# A minibinder against the RusA endodeoxyribonuclease

The target is the crossover junction endodeoxyribonuclease RusA from Oceanospirillales.

Target sequence: MIEFSIPFPPSVNNITAVAKGRKIMSKRGRQFKKDAVAAIKPQYRGPVQTGRLALRLTLYPPCRRKRDIDNYSKGVLDAITAANVWADDELVDDIRVIRGPVVKGGACFVEISKFEGMS

Starting binder sequence: QNLFVKNMKKIFKLGEDLAKGGSKRAIYREAKKVQRQLRREVKGLDPEAFKVPRAHAERILKNLMEEAAQ

Backbone model:
């Protein structure tokens, strides 16, 4: 079981921006990725995972604003890949996203395990 | 077990307890205990290498204690 906590991710709509007619990573997307990678590295120093994986995300929203939880996984997967926790996010065969209670400032808790297949 | 993971699990448990209407006074006391434990455990660590996860944990603890004090 691999576990770590990271900052609350931006929504998928907020990880890109338009500059000079091109899609680029937004300032918010860049800052989150930088902060998430810096948080992950002290919390996980194990090998790069190469087998089939299960991922569980618990989102702790920063406030009570309504949010569609399926919009908050992409930035997390990108950050996990950038931190070299796994070889590729294609390895994830099972993903669960859970809405936790509001925690002012927001957070995300990540759990990664071996995918044991369908029972 | 990683010390930030251990402490973050305690913090999230307290946040869940508060959301369920748990005792604010008890939650505040437990959050203070977690804060003291985290501060003891990080004393021997390189402050620059652990700056980000430490700040993350401290921010959430502060906010939890403030909410529990209301």

All structures and outcomes described here are computed predictions, and none has been measured.

## The first helix and the target's strands

Round 1 makes the substitution Phe12Trp in the binder's first helix, where the phenylalanine rests against the target's strand residues Tyr60, Ala107 and Phe109. The variant comes out far behind the start in the prediction. It has no reliable placement on the target, so new contacts cannot be read, but the indole is probably too bulky for this site.

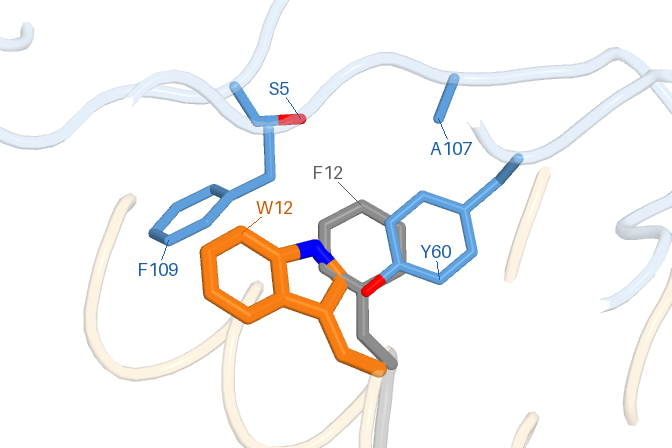
Phe12Trp laid onto the earlier pose, with the old side chain gray, the new one orange, and target Ser5, Tyr60, Ala107 and Phe109 blue. Only one of the repeated predictions is pictured each time, with dashes for its possible hydrogen bonds; some don't hold up in repeat predictions, and the text doesn't count them.

Round 2 pairs Val5Ala with Phe12Asn. Binder Val5 lies against target Glu3 and Phe109, beside the patch that binder Phe12 covers. The prediction puts the pair behind the start. The binder shifts: Ala5 makes a backbone hydrogen bond to target Glu3, Asn12 hydrogen-bonds to target Tyr60, and binder Lys9 loses its salt bridge to Glu3. Lost hydrophobic surface is a likely cause, though neither substitution can be blamed alone.

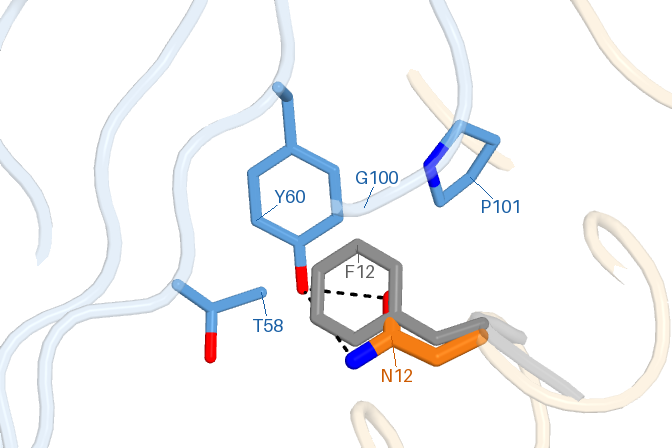
Phe12Asn, with the old binder laid onto the new pose, near target Thr58, Tyr60, Gly100 and Pro101.

## Across the first and third helices

Round 3 tries Arg54Thr in the third helix, where the arginine has no lasting contact with the target. This comes out ahead and becomes the running best. The threonine makes no steady contact either, but binder Asn2 gains a hydrogen bond to the backbone of target Glu3, and binder Pro53 and Ile60 reach target Ala39 and Gly105, respectively. Some packing on target Pro101 and Ser5 is lost. The benefit may be indirect, through how the helix settles.

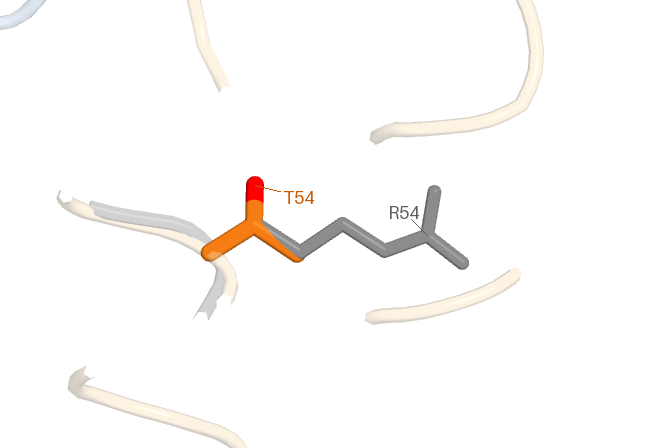
Arg54Thr, with no target residue near enough to draw.

Round 4 puts Phe12Trp into this new background, with the phenylalanine still against target Tyr60, Ala107 and Phe109. The variant falls far behind the running best, again without a dependable binding position. The repeat supports a local problem with the size or shape of the fused rings.

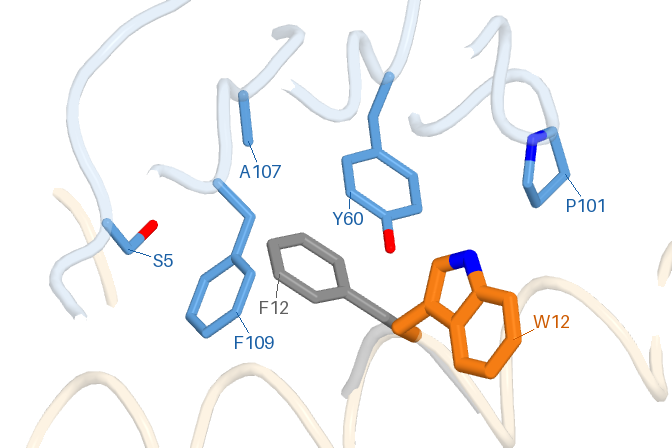
Phe12Trp laid onto the earlier pose, among target Ser5, Tyr60, Pro101, Ala107 and Phe109.

Round 5 makes His56Tyr. This third-helix histidine hydrogen-bonds to target Ser5 and the Ile6 backbone, and lies against Ile6 and Ala107. In the prediction the tyrosine lands far behind, and the binder cannot be placed with confidence. A longer phenol presumably cannot reproduce the hydrogen-bond geometry of a compact imidazole so close to the target's backbone.

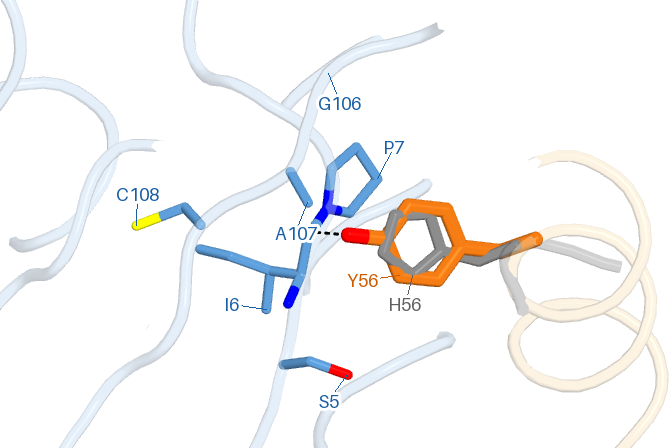
His56Tyr beside target Ser5, Ile6, Pro7, Gly106 and Ala107.

Round 6 brings Lys6Arg to the first helix, at a lysine with no persistent partner on the target. Arginine comes out ahead and is carried forward with Thr54. It keeps the positive charge and likewise finds no steady partner, so the contacts do not explain the gain.

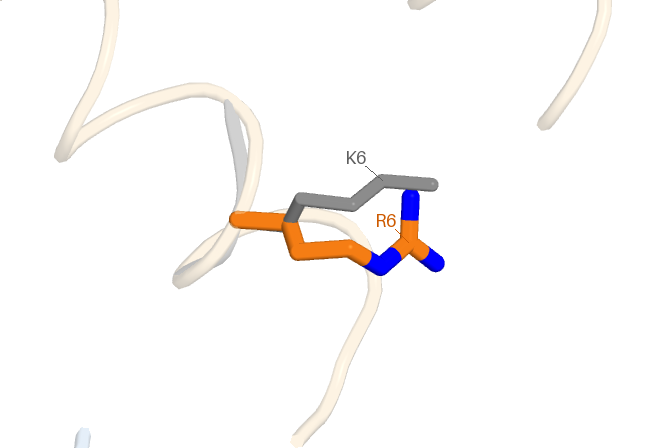
Lys6Arg, with no target residue close enough to show.

## The third helix and the target's loop around Gly105

Round 7 reverses a charge with Arg59Glu, where the arginine makes no regular contact with the target. The prediction places it ahead, and Glu59 joins the running best. The glutamate only grazes target Gly105, while binder His56 leaves target Ile6 and hydrogen-bonds to the backbone of target Gly106. A negative charge may suit a loop carrying target Lys104, although no salt bridge appears.

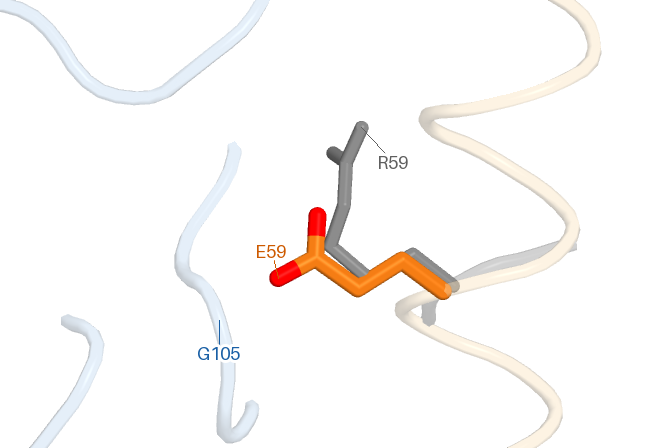
Arg59Glu next to target Gly105.

Round 8 tests Asn63Gln. The binder's asparagine leans on target Lys104 and hydrogen-bonds to its backbone. One extra methylene leaves the design far behind the running best. Glutamine still touches Lys104 but loses the hydrogen bond, and some contacts near the binder's N-terminus go too. The likely reading is that the amide needs asparagine's shorter reach to meet that backbone.

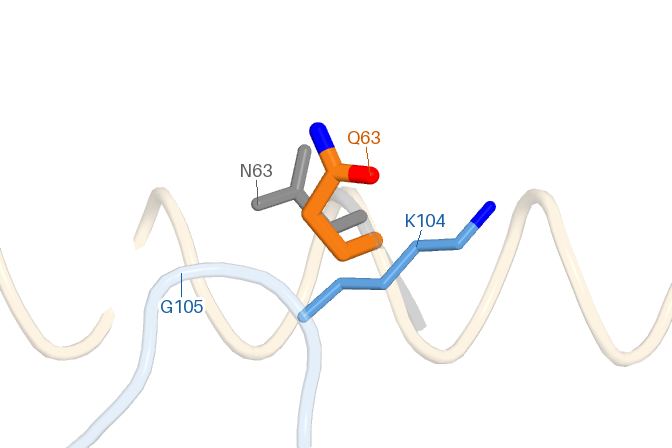
Asn63Gln alongside target Lys104 and Gly105.

Round 9 combines Phe4Tyr and His56Trp. Binder Phe4 touches target Gln43, while binder His56 sits against target Pro7 and Ala107 and bonds to the Gly106 backbone. Together they come out far behind, with no trustworthy pose. Given round 5, crowding at position 56 is a reasonable suspect, but the effect of Tyr4 cannot be separated.

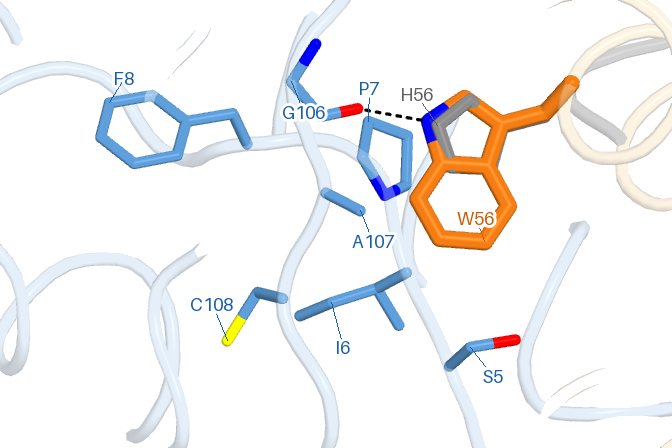
His56Trp among target Ser5, Ile6, Pro7, Phe8, Gly106 and Ala107.

## Packing across the target's helix, strands and loop

Round 10 joins Phe12Tyr to Phe50Asn. Binder Phe12 covers target Tyr60, Ala107 and Phe109, and Phe50, in the binder's third helix, rests on Pro42 of the target's helix. The result is about level with the running best, which stays as it is. Tyr12 keeps the ring's packing and adds a hydrogen bond to target Ser5, whereas Asn50 hardly reaches Pro42. Both substitutions may be tolerated, or their effects may cancel.

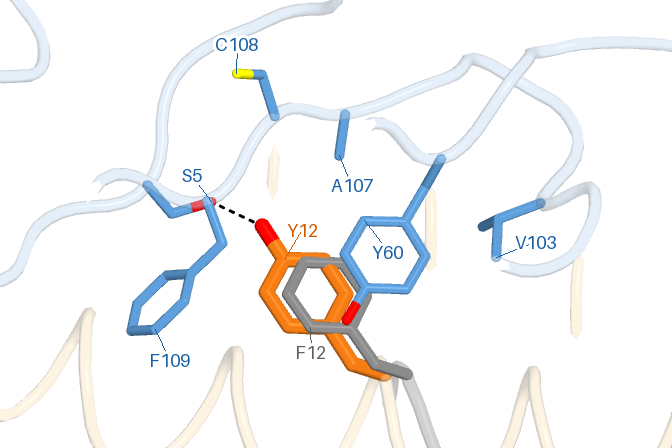
Phe12Tyr with target Ser5, Tyr60, Val103, Ala107 and Phe109.

Round 11 makes Phe50Val and Ile60Leu. The phenylalanine lies on target Pro42, and the isoleucine against the target's loop residues Val103 and Gly105. This pair comes out ahead in the prediction, and both are kept. Val50 just brushes Pro42, Leu60 retains the isoleucine's partners, and binder Asn2 trades hydrogen bonds to the backbones of target Glu3 and Gln43 for one to that of Pro42. Leucine may fit the loop better, or valine may let the binder settle differently; the credit cannot be divided.

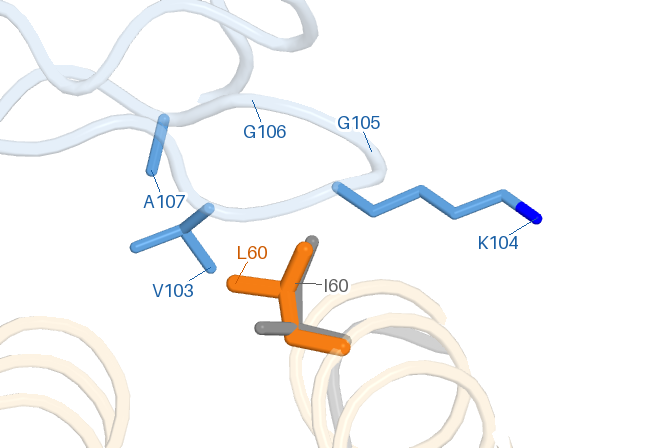
Ile60Leu against the target stretch from Val103 to Ala107.

Round 12 tries Ala49Val, at a third-helix alanine that skims target Ala38 and Pro42. The prediction is essentially unchanged, so alanine stays. Valine adds only a glancing approach to target Arg45, suggesting that the position is too peripheral for the added methyl groups to be buried.

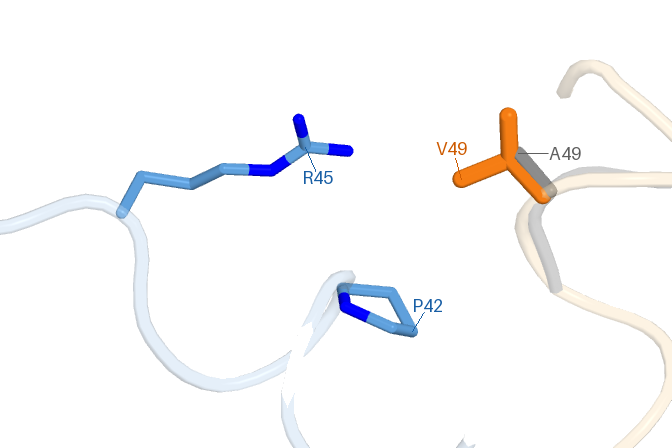
Ala49Val near target Pro42 and Arg45.

Round 13 introduces Val5Gln and Leu60Asp. Binder Val5 contacts target Glu3 and Phe109, and binder Leu60 contacts target Val103 and Gly105. The variant drops far behind the running best and has no convincing placement. Burying a carboxylate against the target's valine would probably be costly, but glutamine also makes a nonpolar contact polar, and either or both could be responsible.

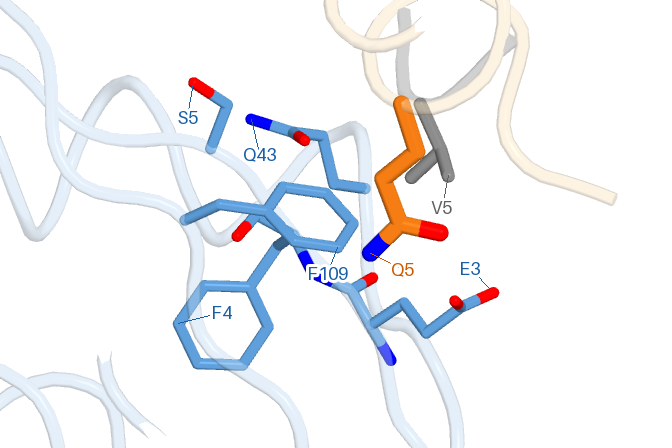
Val5Gln laid onto the earlier pose, by target Glu3, Phe4, Ser5, Gln43 and Phe109.

Round 14 makes Pro53Ile, where the binder's proline sits against Ala39 and Pro42 of the target's helix. The two designs come out roughly even, and proline remains. Isoleucine keeps those partners and adds target Gln43. Binder His56 returns its hydrogen bond from target Gly106 to Ile6, while binder Leu60 loses target Val103, so gains and losses may balance.

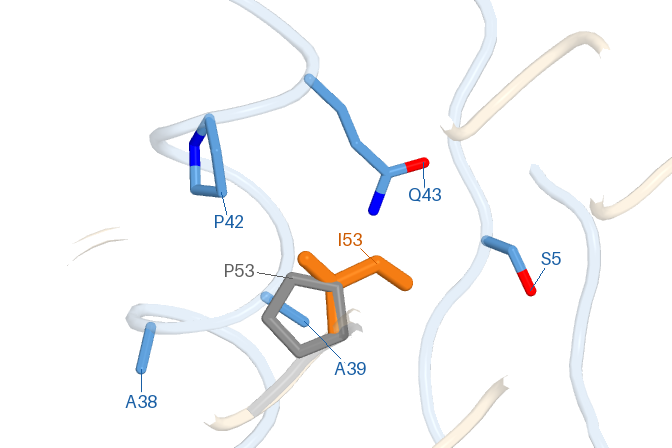
Pro53Ile facing target Ala38, Ala39, Pro42 and Gln43.

Round 15 takes Phe12Tyr alone, at the ring that meets target Tyr60, Ala107 and Phe109. It draws about level with the running best and is not adopted. The tyrosine again hydrogen-bonds to target Ser5 and keeps Tyr60 and Phe109, though not Ala107. A single six-membered ring seems to be what suits this site, with the new bond perhaps just repaying the cost of taking the hydroxyl out of water.

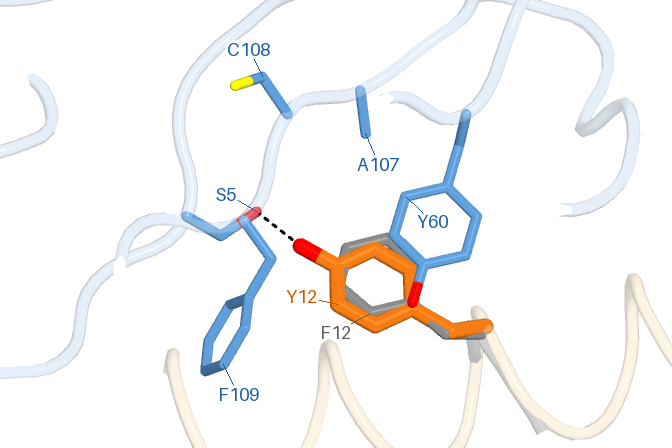
Phe12Tyr beside target Ser5, Tyr60, Ala107 and Phe109.

Round 16 tests Gly15Val in the first helix, where glycine makes only faint contact with target Pro101, Val102 and Val103. The variant is neither clearly ahead nor behind, and glycine is retained. Valine settles against Pro101 and Val103, binder Glu16 hydrogen-bonds to target Tyr60, and binder Ala19 regains Pro101. The added contacts do not explain the level outcome.

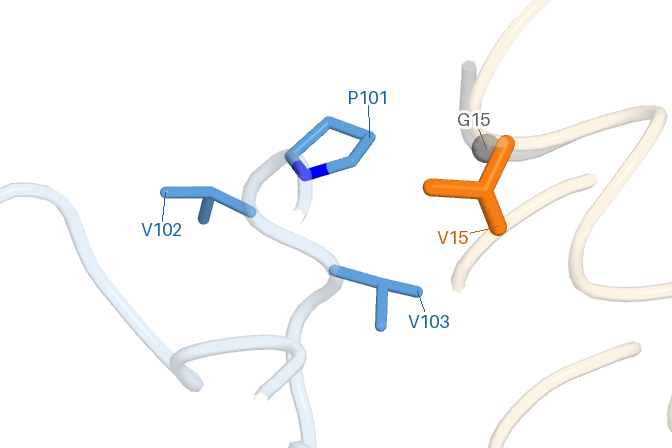
Gly15Val next to target Pro101, Val102 and Val103.

Round 17 makes Val52Met, at a third-helix valine lying along Asp35, Ala38 and Ala39 of the target's helix. The prediction is close to a tie, leaving valine in place. Methionine holds the same partners and extends to target Pro7. A short nonpolar side chain apparently covers the useful surface already.

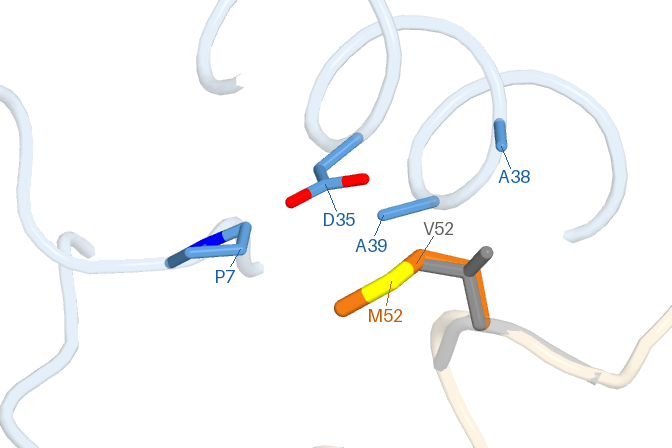
Val52Met with target Pro7, Asp35, Ala38 and Ala39.

## The whole interface

The best design of the series is the one from round 11, carrying Lys6Arg, Phe50Val, Arg54Thr, Arg59Glu and Ile60Leu. It comes out far ahead of the start in the prediction, and its interface is modelled with confidence.

Final binder sequence: QNLFVRNMKKIFKLGEDLAKGGSKRAIYREAKKVQRQLRREVKGLDPEAVKVPTAHAEELLKNLMEEAAQ

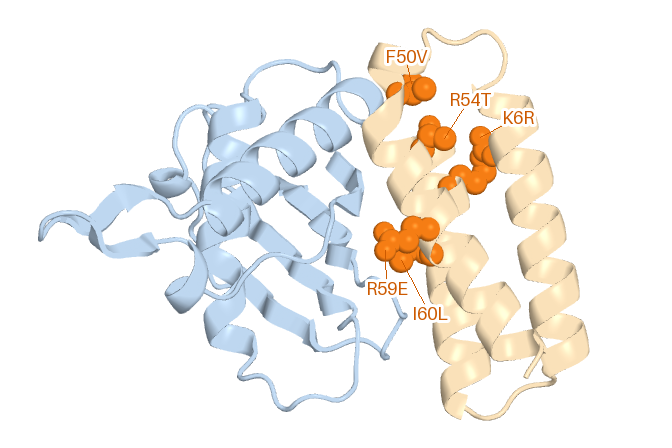
The final complex, with the target pale blue, the binder pale orange and the side chains that differ from the start as orange spheres.

On the binder's first helix, the predictions favor phenylalanine or tyrosine at position 12, over target Tyr60 and Phe109. Nearby, the best design keeps nonpolar Val5 against target Glu3 and Phe109, Met8 against target Ser5, and Lys9 in a salt bridge to target Glu3, though none of these is tested alone.

On the third helix they favor histidine at 56 and asparagine at 63, compact polar residues that hydrogen-bond to the backbone of the target's Lys104 to Gly106 loop, with an aliphatic residue at 60 against target Val103. The target's helix appears more permissive, accepting alanine or valine at binder position 49, valine or methionine at 52, and proline or isoleucine at 53, with no need for a ring at 50. Binder Arg6, Thr54 and Glu59 are also favored despite little or no direct contact.

The predictions disfavor tryptophan at 12, larger aromatics at 56 and glutamine at 63, as well as paired substitutions that strip nonpolar packing from position 5 together with 12 or 60. Added contacts alone do not reliably improve predicted binding, and keeping the size and chemistry of the central side chains appears to matter more.